Side-chain recognition between a nanobody and an Enterobacterales inner membrane protein

The starting design was a nanobody that sat against an inner membrane protein from Enterobacterales, holding it mainly through CDR2 and CDR3. All structures and outcomes described here were computed, and none has been tested by experiment.

Target sequence: MPLIPLREVAGWEHDLHAAMNNIQDEIDLVGESAASIDAYAATDPAECFAVLSEYFFSAPELFAPRFPALWQRFCHFYRQDPLARRRENGLQDEGDRRIVH

Starting nanobody sequence: EVQLVESGGGLVQPGGSLRLSCAASGFTISTYTMAWFRQAPGKEREFVAESISGVPPIYGASVVGRFTMSRDDSKNTVYLQMNSLRAEDTAVYYCAAAREYPYDDDFDYWGQGTLVTVSS

Computed backbone of the complex, before any changes:
């Protein structure tokens, strides 16, 4: 686990365990090979954090609605909002395509 | 002079709502970590919520889903919307501010607090 202030530890543990249970429920329903998140994420809080950190940057549109409490913690931890950044980048790309000669 | 002034506390019934405000003067909150803490009689101070500008706030486990922190950098003020209040939410609520991220809960500035009483 990365460095976390003591005031935040209980909240992180609560929210990571809720996410782990959610991920395990999917695995139990559809099996590991069909599950949308690596089964490693359900094994302990440190693995959950590591796996979800990849999704935080690569697939924020899937992360945020599924784990809204964790989404807030990750934005706070990384001091970034990748979902908002993707919206801005998409708008810029579309504008550039329209201007190109 | 740096000041944090909390307001909005009072008596409310269980299930009710209150909105607390913390007006800052002497510094600009936009680059500070702003936080709410509470302390019930005979208990240690408990983390409630904190905010860094530009990202969503985070919450203590006992209040998540019921409390919402917000900031208005243009008014140099932070707020705590408290919904679904319970007797165990009774405490003095403190606003706190830190210039550098306070890994050890060592906030630079504290308000005098505002009392919230939840009683039937």
């Amino acid at each position: 686990m990365p460095l976390i202030p003591l005031r935040e530890v209980a909240g992180w543990e609560h929210d990571l365990h809720a996410a782990m249970n959610n991920i395990q429920d999917e695995i139990d329903l559809v099996g590991e090979s069909a599950a949308s998140i690596d089964a490693y994420a359900a094994t302990d809080p440190a693995e959950c954090f590591a796996v979800l950190s990849e999704y935080f940057f690569s697939a924020p549109e899937l992360f945020a609605p599924r784990f809204p409490a964790l989404w807030q913690r990750f934005c706070h931890f990384y001091r970034q909002d990748p979902l908002a950044r993707r919206r801005e980048n998409g708008l810029q790309d579309e504008g550039d395509r329209r201007i190109v000669h | 002079e740096v000041q944090l002034v909390e307001s909005g506390g009072g008596l409310v019934q269980p299930g009710g709502s209150l909105r607390l405000s913390c007006a800052a003067s002497g510094f600009t909150i936009s680059t500070y970590t702003m936080a709410w803490f509470r302390q019930a009689p005979g208990k240690e101070r408990e983390f409630v919520a904190e905010s860094i500008s530009g990202v969503p706030p985070i919450y203590g486990a006992s209040v998540v889903g019921r409390f919402t922190m917000s900031r208005d950098d243009s008014k140099n003020t932070v707020y705590l919307q408290m919904n679904s209040l319970r007797a165990e939410d009774t405490a003095v609520y403190y606003c706190a501010a830190a210039r550098e991220y306070p890994y050890d809960d060592d906030f630079d500035y504290w308000g005098q607090g505002t009392l919230v009483t939840v009683s039937s």

Numbering is sequential along each chain and follows no antibody scheme. The site joined two stretches of the target, one including the helical residues R7 and E8, the other running from helical Q72, R73, C75 and H76 into a loop at R79 and Q80. The binder's E50 and D105 formed salt bridges with target R7, while its F47 and F107 lay against that arginine and the backbone of P102 hydrogen-bonded to it. Binder residues I52, V55, P56, I58 and Y59 of CDR2 covered the second stretch. In CDR3, Y101 and Y103 rested on the target's P5. Every substitution below was made in the binder.

Round 1. With Y103F, predicted binding stayed put. The CDR3 tyrosine had lain against target L3 and P5, and phenylalanine kept both while also reaching I4. These neighbours are nonpolar, which suggested that the hydroxyl had contributed little. The starting design was retained.

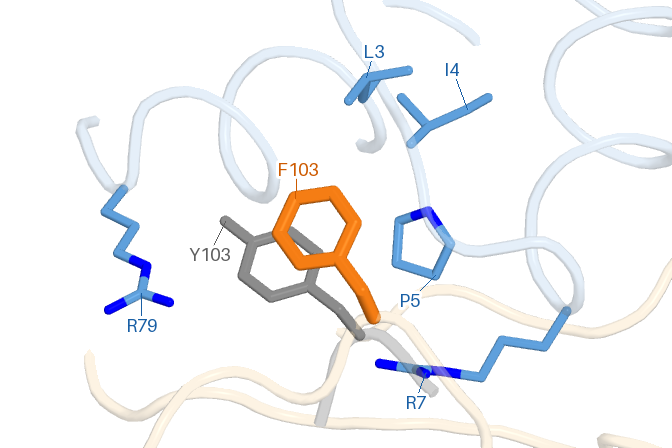
Y103F beside target L3, I4 and P5, with the old side chain gray, the new one orange and the target's residues blue. Each close-up shows one of several predicted models, with close polar atoms joined by dashes; some don't hold up in repeat predictions, and the text doesn't count them.

Round 2. Relative to the starting design, I58D was predicted to bind worse. The isoleucine in CDR2 had bridged both stretches of the site, touching target E8, R73 and H76. Aspartate exchanged that coverage for a salt bridge with R73. The ion pair apparently could not repay the lost nonpolar contact, and a carboxylate may also have been unwelcome near E8. I58 stayed.

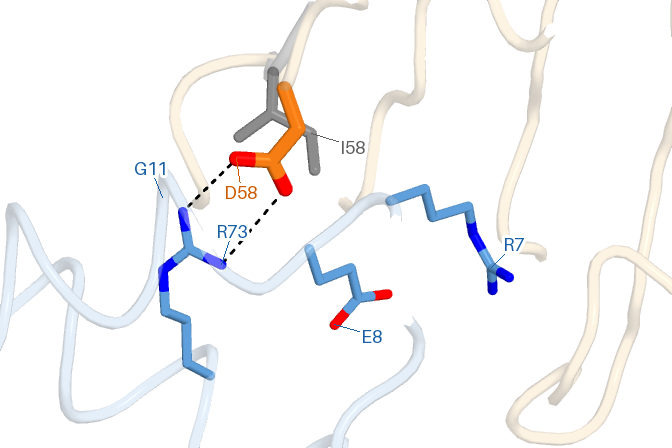
I58D with target R7, E8, G11 and R73, the old binder laid onto the new pose.

Round 3. When V55T and P56V were engineered into CDR2 together, the target found the binder a looser partner in the model. V55 had touched target C75, R79 and Q80, whereas threonine touched H76 and R79. P56 had rested against Q72 and C75, and valine kept only Q72. The retreat from C75 and Q80 was a plausible cause, although the cost could not be divided between the substitutions. Neither was kept.

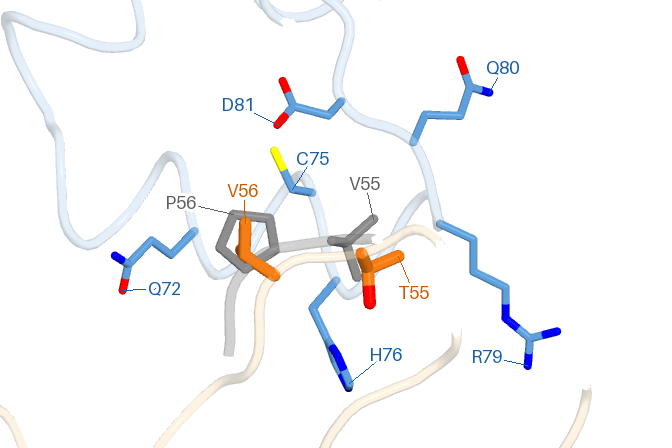
V55T and P56V with target Q72, C75, H76, R79 and Q80.

Round 4. Computed binding held about level with D105H. The CDR3 aspartate had lain against target R7 and formed a salt bridge with it, while histidine made no lasting contact with the target. This ion pair therefore seemed dispensable, perhaps because the binder's E50 already offered R7 a countercharge. With nothing gained, D105 remained.

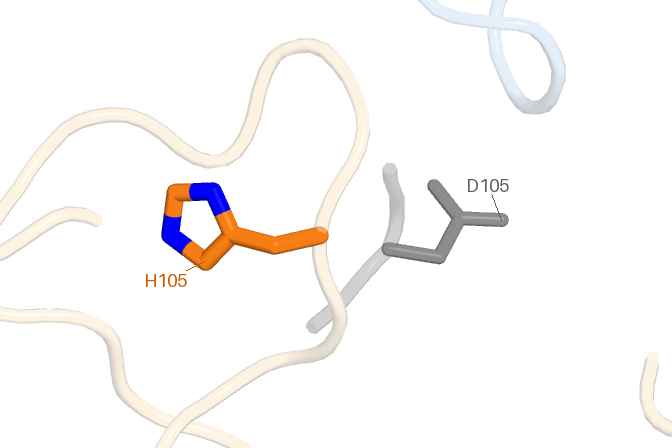
D105H, with the old binder laid onto the new pose and no target residue close enough to be drawn.

Round 5. Compared with the starting design, V55F was expected to bind better. Phenylalanine gave up the valine's contact with target C75 but stayed against R79 and Q80, in the loop beyond the helix. A broad aromatic face can cover the flat guanidinium and amide groups of such residues, which may explain the gain. Elsewhere, the binder's framework residue A61 met target A10, while E50 lost a hydrogen bond to target H76 and Y103 left target L3. The V55F variant became the best design so far.

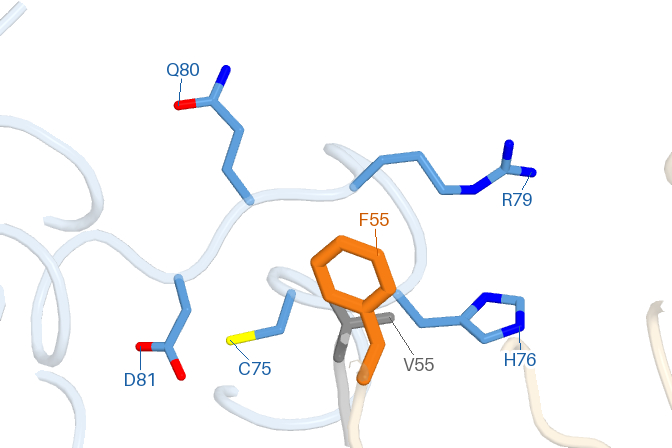
V55F with target C75, H76, R79 and Q80.

Round 6. Once F55T was introduced, the target had a looser predicted partner. Threonine touched target C75, H76 and R79 but let go of Q80, and the hydrogen bond from binder E50 to H76 returned. Those added contacts did not compensate for the ring. As in round 3, a small polar side chain seemed a poor match for this surface, and F55 was retained.

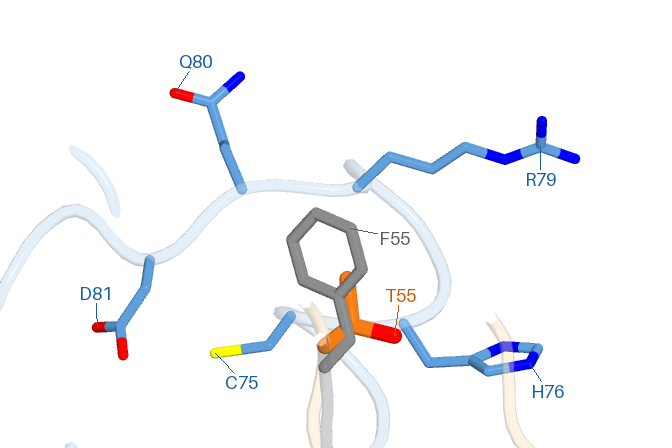
F55T with target C75, H76, R79 and Q80.

Round 7. With F107V, predicted binding fell steeply. The CDR3 phenylalanine had lain against target R7, and with valine the binder could no longer be placed on the target with confidence. An aromatic ring can shelter an arginine and attract its positive charge, which a short aliphatic branch cannot do as well. The loss of that support, or of the ring's part in shaping CDR3, was a likely cause. F107 stayed.

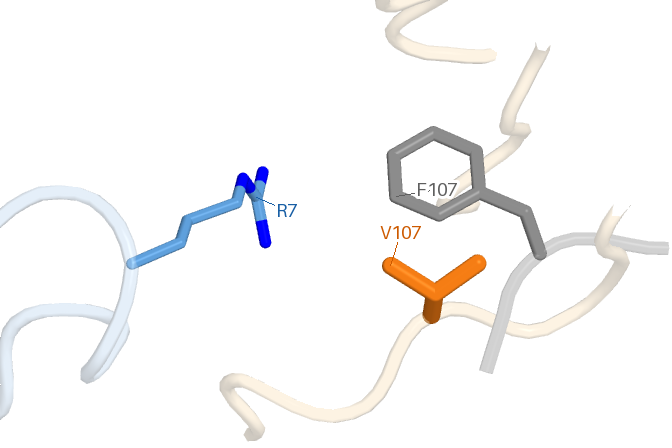
F107V beside target R7.

Round 8. Relative to the best design so far, E50R was predicted to bind far worse. The CDR2 glutamate had formed a salt bridge with target R7 and touched H76, despite lying near the like charge of E8. The arginine variant yielded no reliable binding geometry. Reversing the charge presumably set a bulky cation against R7, outweighing any attraction to E8. The substitution was discarded.

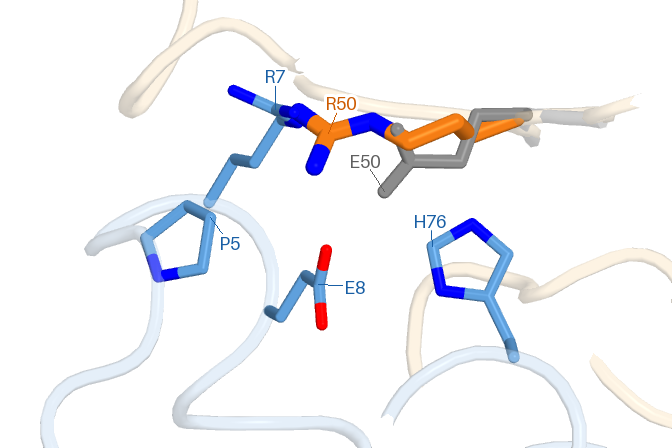
E50R with target P5, R7, E8 and H76, the variant laid onto the earlier design's pose.

Round 9. With Y103M in the binder, the modelled target found it an essentially unchanged partner. Tyrosine by now touched only target P5, while the flexible methionine reached L3 and I4 as well. Meanwhile, binder I52 lost contact with target R79, and P56 with C75. The position evidently did not require a ring, but wider nonpolar contact brought no net benefit. Y103 remained.

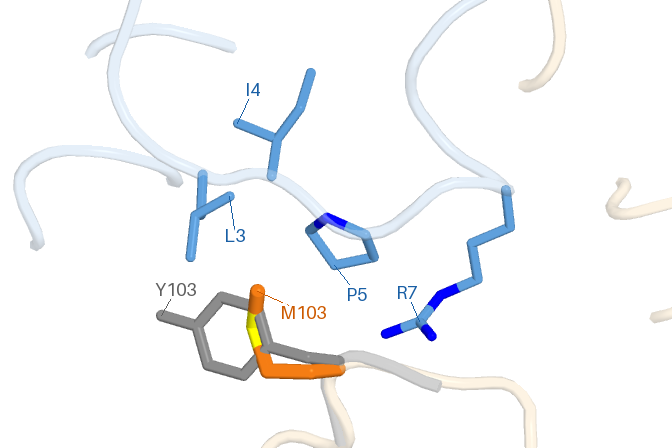
Y103M with target L3, I4, P5 and R7.

Round 10. Computed binding went down with D105Y. Tyrosine only grazed target R7, where aspartate had made close contact and a salt bridge, and the recovery of binder E50's hydrogen bond to target H76 did not offset the change. Because histidine had given up the same salt bridge without evident cost in round 4, albeit in the starting design, lost charge was an incomplete explanation. The larger ring may have been awkward to accommodate. D105 was kept.

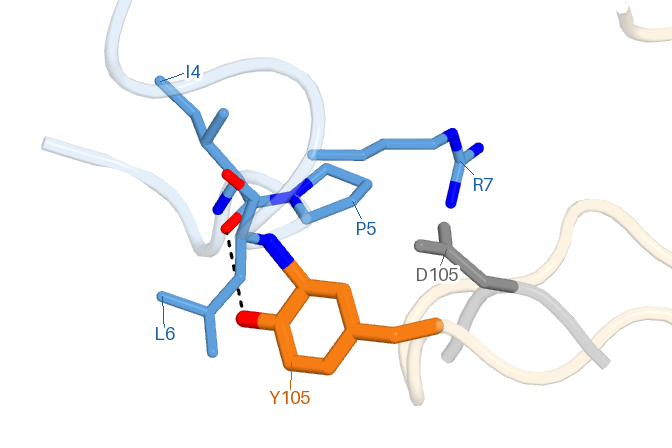
D105Y with target I4, P5, L6 and R7.

Round 11. Against the best design so far, P56N was predicted to bind better. Proline had touched target Q72 and C75. Asparagine kept Q72 and made a hydrogen bond to H76 through its backbone, while binder F55 took up the contact with C75 and I58 extended to Q72. Replacing proline frees a backbone amide and relaxes the chain, which may have let CDR2 settle more closely on the helix. P56N was carried forward alongside V55F.

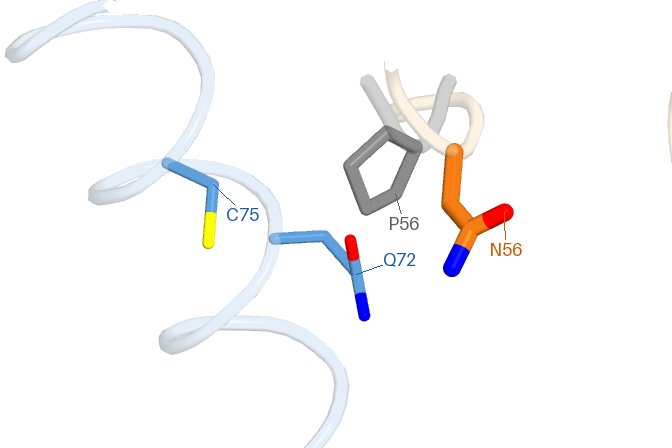
P56N with target Q72 and C75.

Round 12. When I58S was built into this binder, the target found it a far looser partner, according to the prediction. Isoleucine had by then spanned target E8, Q72, R73 and H76, and with serine no dependable arrangement of the complex emerged. Together with the aspartate of round 2, this suggested that the position needed nonpolar bulk to fill the space between the two stretches. I58 was retained.

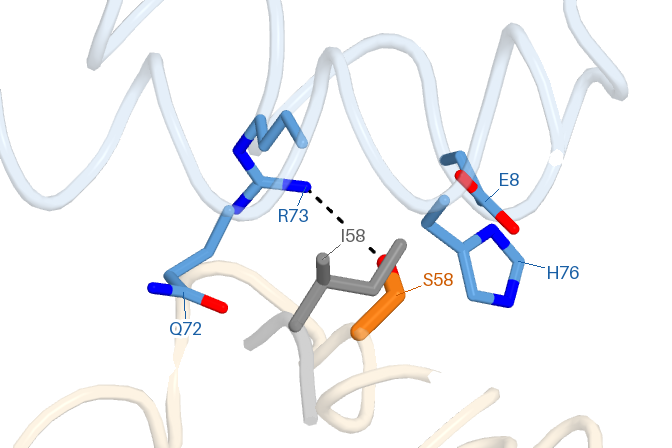
I58S with target E8, Q72, R73 and H76.

Round 13. Under Y59Q and Y101W together, expected binding went down. In CDR2, glutamine preserved the tyrosine's backbone hydrogen bond to target R73. In CDR3, tryptophan kept the contact with target P5 and the hydrogen bond to E8, and added F77 and R79. The only contact lost was between binder A61 and target H14. These changes did not readily explain the decline, and neither substitution could be singled out. Both were dropped.

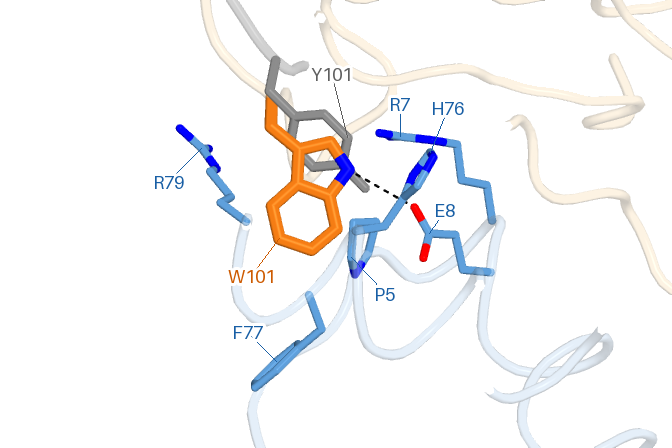
Y101W with target P5, E8, F77 and R79.

Round 14. Relative to the best design so far, the CDR2 pair P57R and Y59F was predicted to bind far worse. P57 had only brushed target Q72 and H76, whereas arginine formed a backbone hydrogen bond to Q72. F59 kept the backbone bond to R73, but binder N56 lost its contact with Q72. So small a rearrangement hardly accounted for the size of the fall. The proline may have braced the loop, or the tyrosine hydroxyl may have mattered, and the pair could not distinguish these possibilities. Neither was adopted.

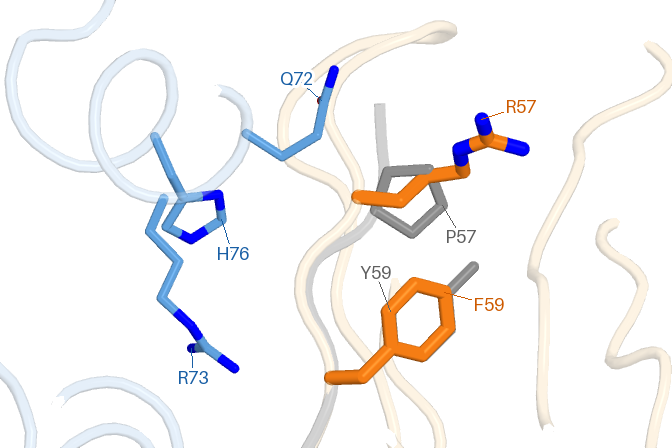
P57R and Y59F with target Q72, R73 and H76.

Round 15. With Y103F engineered into the current binder, the target again found a much unchanged partner in the model. Phenylalanine extended the tyrosine's contact with target P5 to L3 and I4. As in round 1, covering more of this N-terminal segment seemed to earn little, and the best design so far stood.

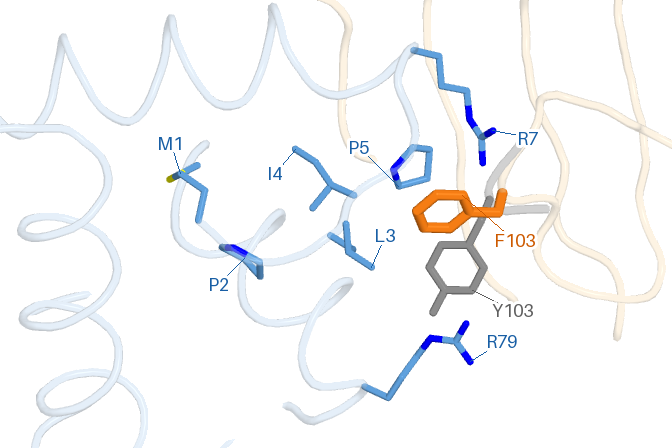
Y103F with target residues M1 to P5, R7 and R79.

Round 16. Predicted binding stayed about where it was with Y103G. The contact with target P5 vanished along with the side chain, and the glycine backbone hydrogen-bonded to R7. Binder D104 bonded to the backbone of target L6, Y101 leaned against E8, and F55 reached H76. In exchange, I52 left R79, and D105 lost both its contact and its salt bridge with R7. CDR3 apparently could rearrange and do without a side chain here, but there was no advantage to carry forward.

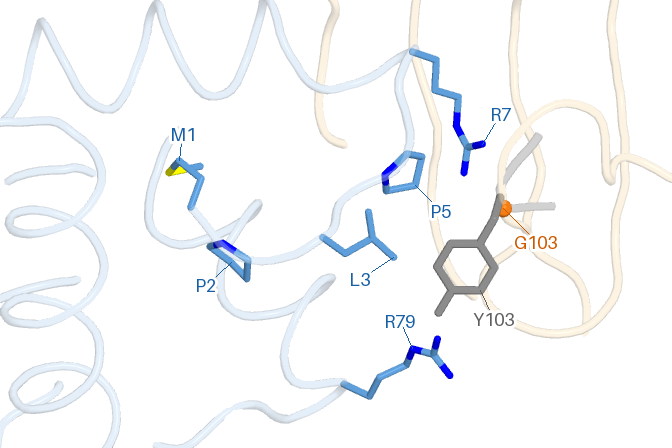
Y103G with target L3, P5, R7 and R79.

Round 17. Compared with the best design so far, N56L was expected to bind worse. Leucine still touched target Q72, but the backbone hydrogen bond to H76 disappeared, as did binder I58's contact with Q72. Leucine also has a free backbone amide, so removing proline could not have been the whole benefit in round 11. Asparagine readily adopts turn conformations and may have positioned the backbone in a way that leucine, and perhaps the valine of round 3, did not. N56 stayed.

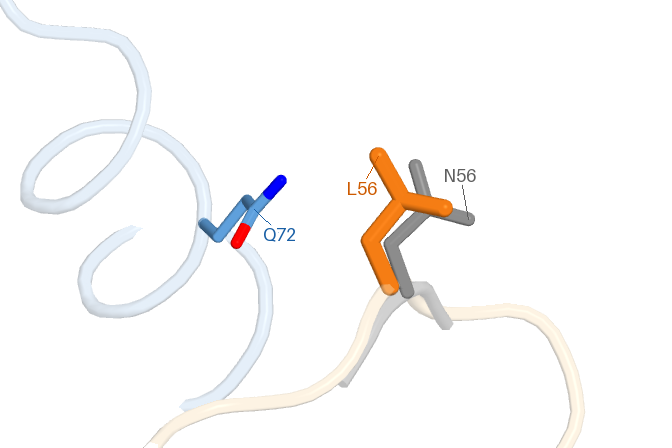
N56L beside target Q72.

Round 18. Given E50D and Y103V together, the binder became a far looser predicted partner for the target. E50 had formed its salt bridge with target R7 and Y103 had touched P5, but the variant could not be positioned with any certainty. Since position 103 had tolerated even glycine, suspicion fell on the aspartate, which keeps the charge but may have been too short to reach R7. That remained an inference, as neither substitution was tested alone. Both were discarded.

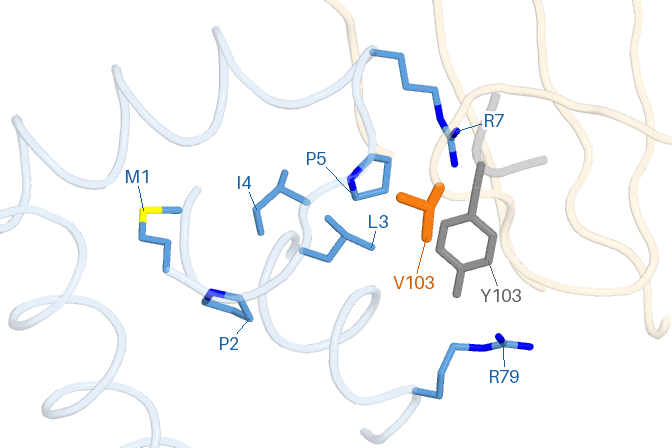
Y103V with target L3, I4, P5 and R7.

Round 19. With Y101Q and Y103S together, computed binding went up. Y101 had rested on target P5 and hydrogen-bonded to E8, whereas glutamine left P5 and bonded to both E8 and R79. Serine only skimmed P5, L6 and R7. Binder F55 gained target H76, and A61 lost H14. An amide can both donate and accept hydrogen bonds, which suits a position between an acid and a base. This was a plausible source of the gain, although the smaller serine may also have helped CDR3 settle, and the two were not separated. Both were carried forward.

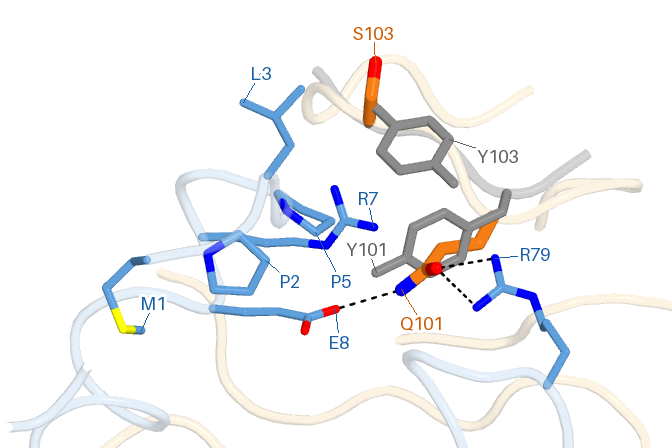
Y101Q and Y103S with target P5, R7, E8 and R79.

The design from round 19 was the best overall, carrying V55F, P56N, Y101Q and Y103S. It was predicted to bind far better than the starting design, with moderate confidence in the modelled interface.

Final nanobody sequence: EVQLVESGGGLVQPGGSLRLSCAASGFTISTYTMAWFRQAPGKEREFVAESISGFNPIYGASVVGRFTMSRDDSKNTVYLQMNSLRAEDTAVYYCAAAREQPSDDDFDYWGQGTLVTVSS

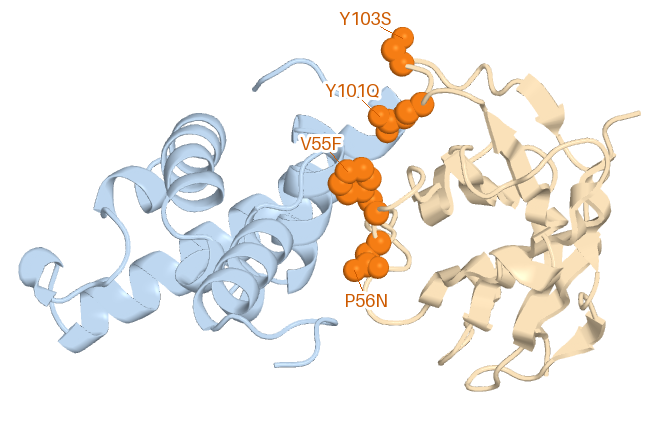
The whole final complex, with the target pale blue, the binder pale orange and the side chains that differ from the start shown as orange spheres.

The predictions favored a binder that surrounded target R7 with an acid and aromatic rings. Glutamate at binder position 50 and phenylalanine at 107 appeared central, with F37, F47, D105 and the backbone of P102 completing the final enclosure. Along the target's stretch from Q72 to Q80, they favored nonpolar bulk at binder position 58, an aromatic ring at 55 and asparagine at 56, whose backbone bonded to H76. Glutamine at 101, linking target E8 and R79, was favored in combination with serine at 103.

The predictions argued against a positive charge at binder position 50 and, less certainly, a shorter acid there. They also disfavored valine at 107, small polar residues at 55 or 58, leucine at 56 and tyrosine at 105. P57 and Y59 seemed best left alone, although each was changed only in a pair. Position 103 was permissive, and added contact with the target's L3 and I4 brought no predicted reward.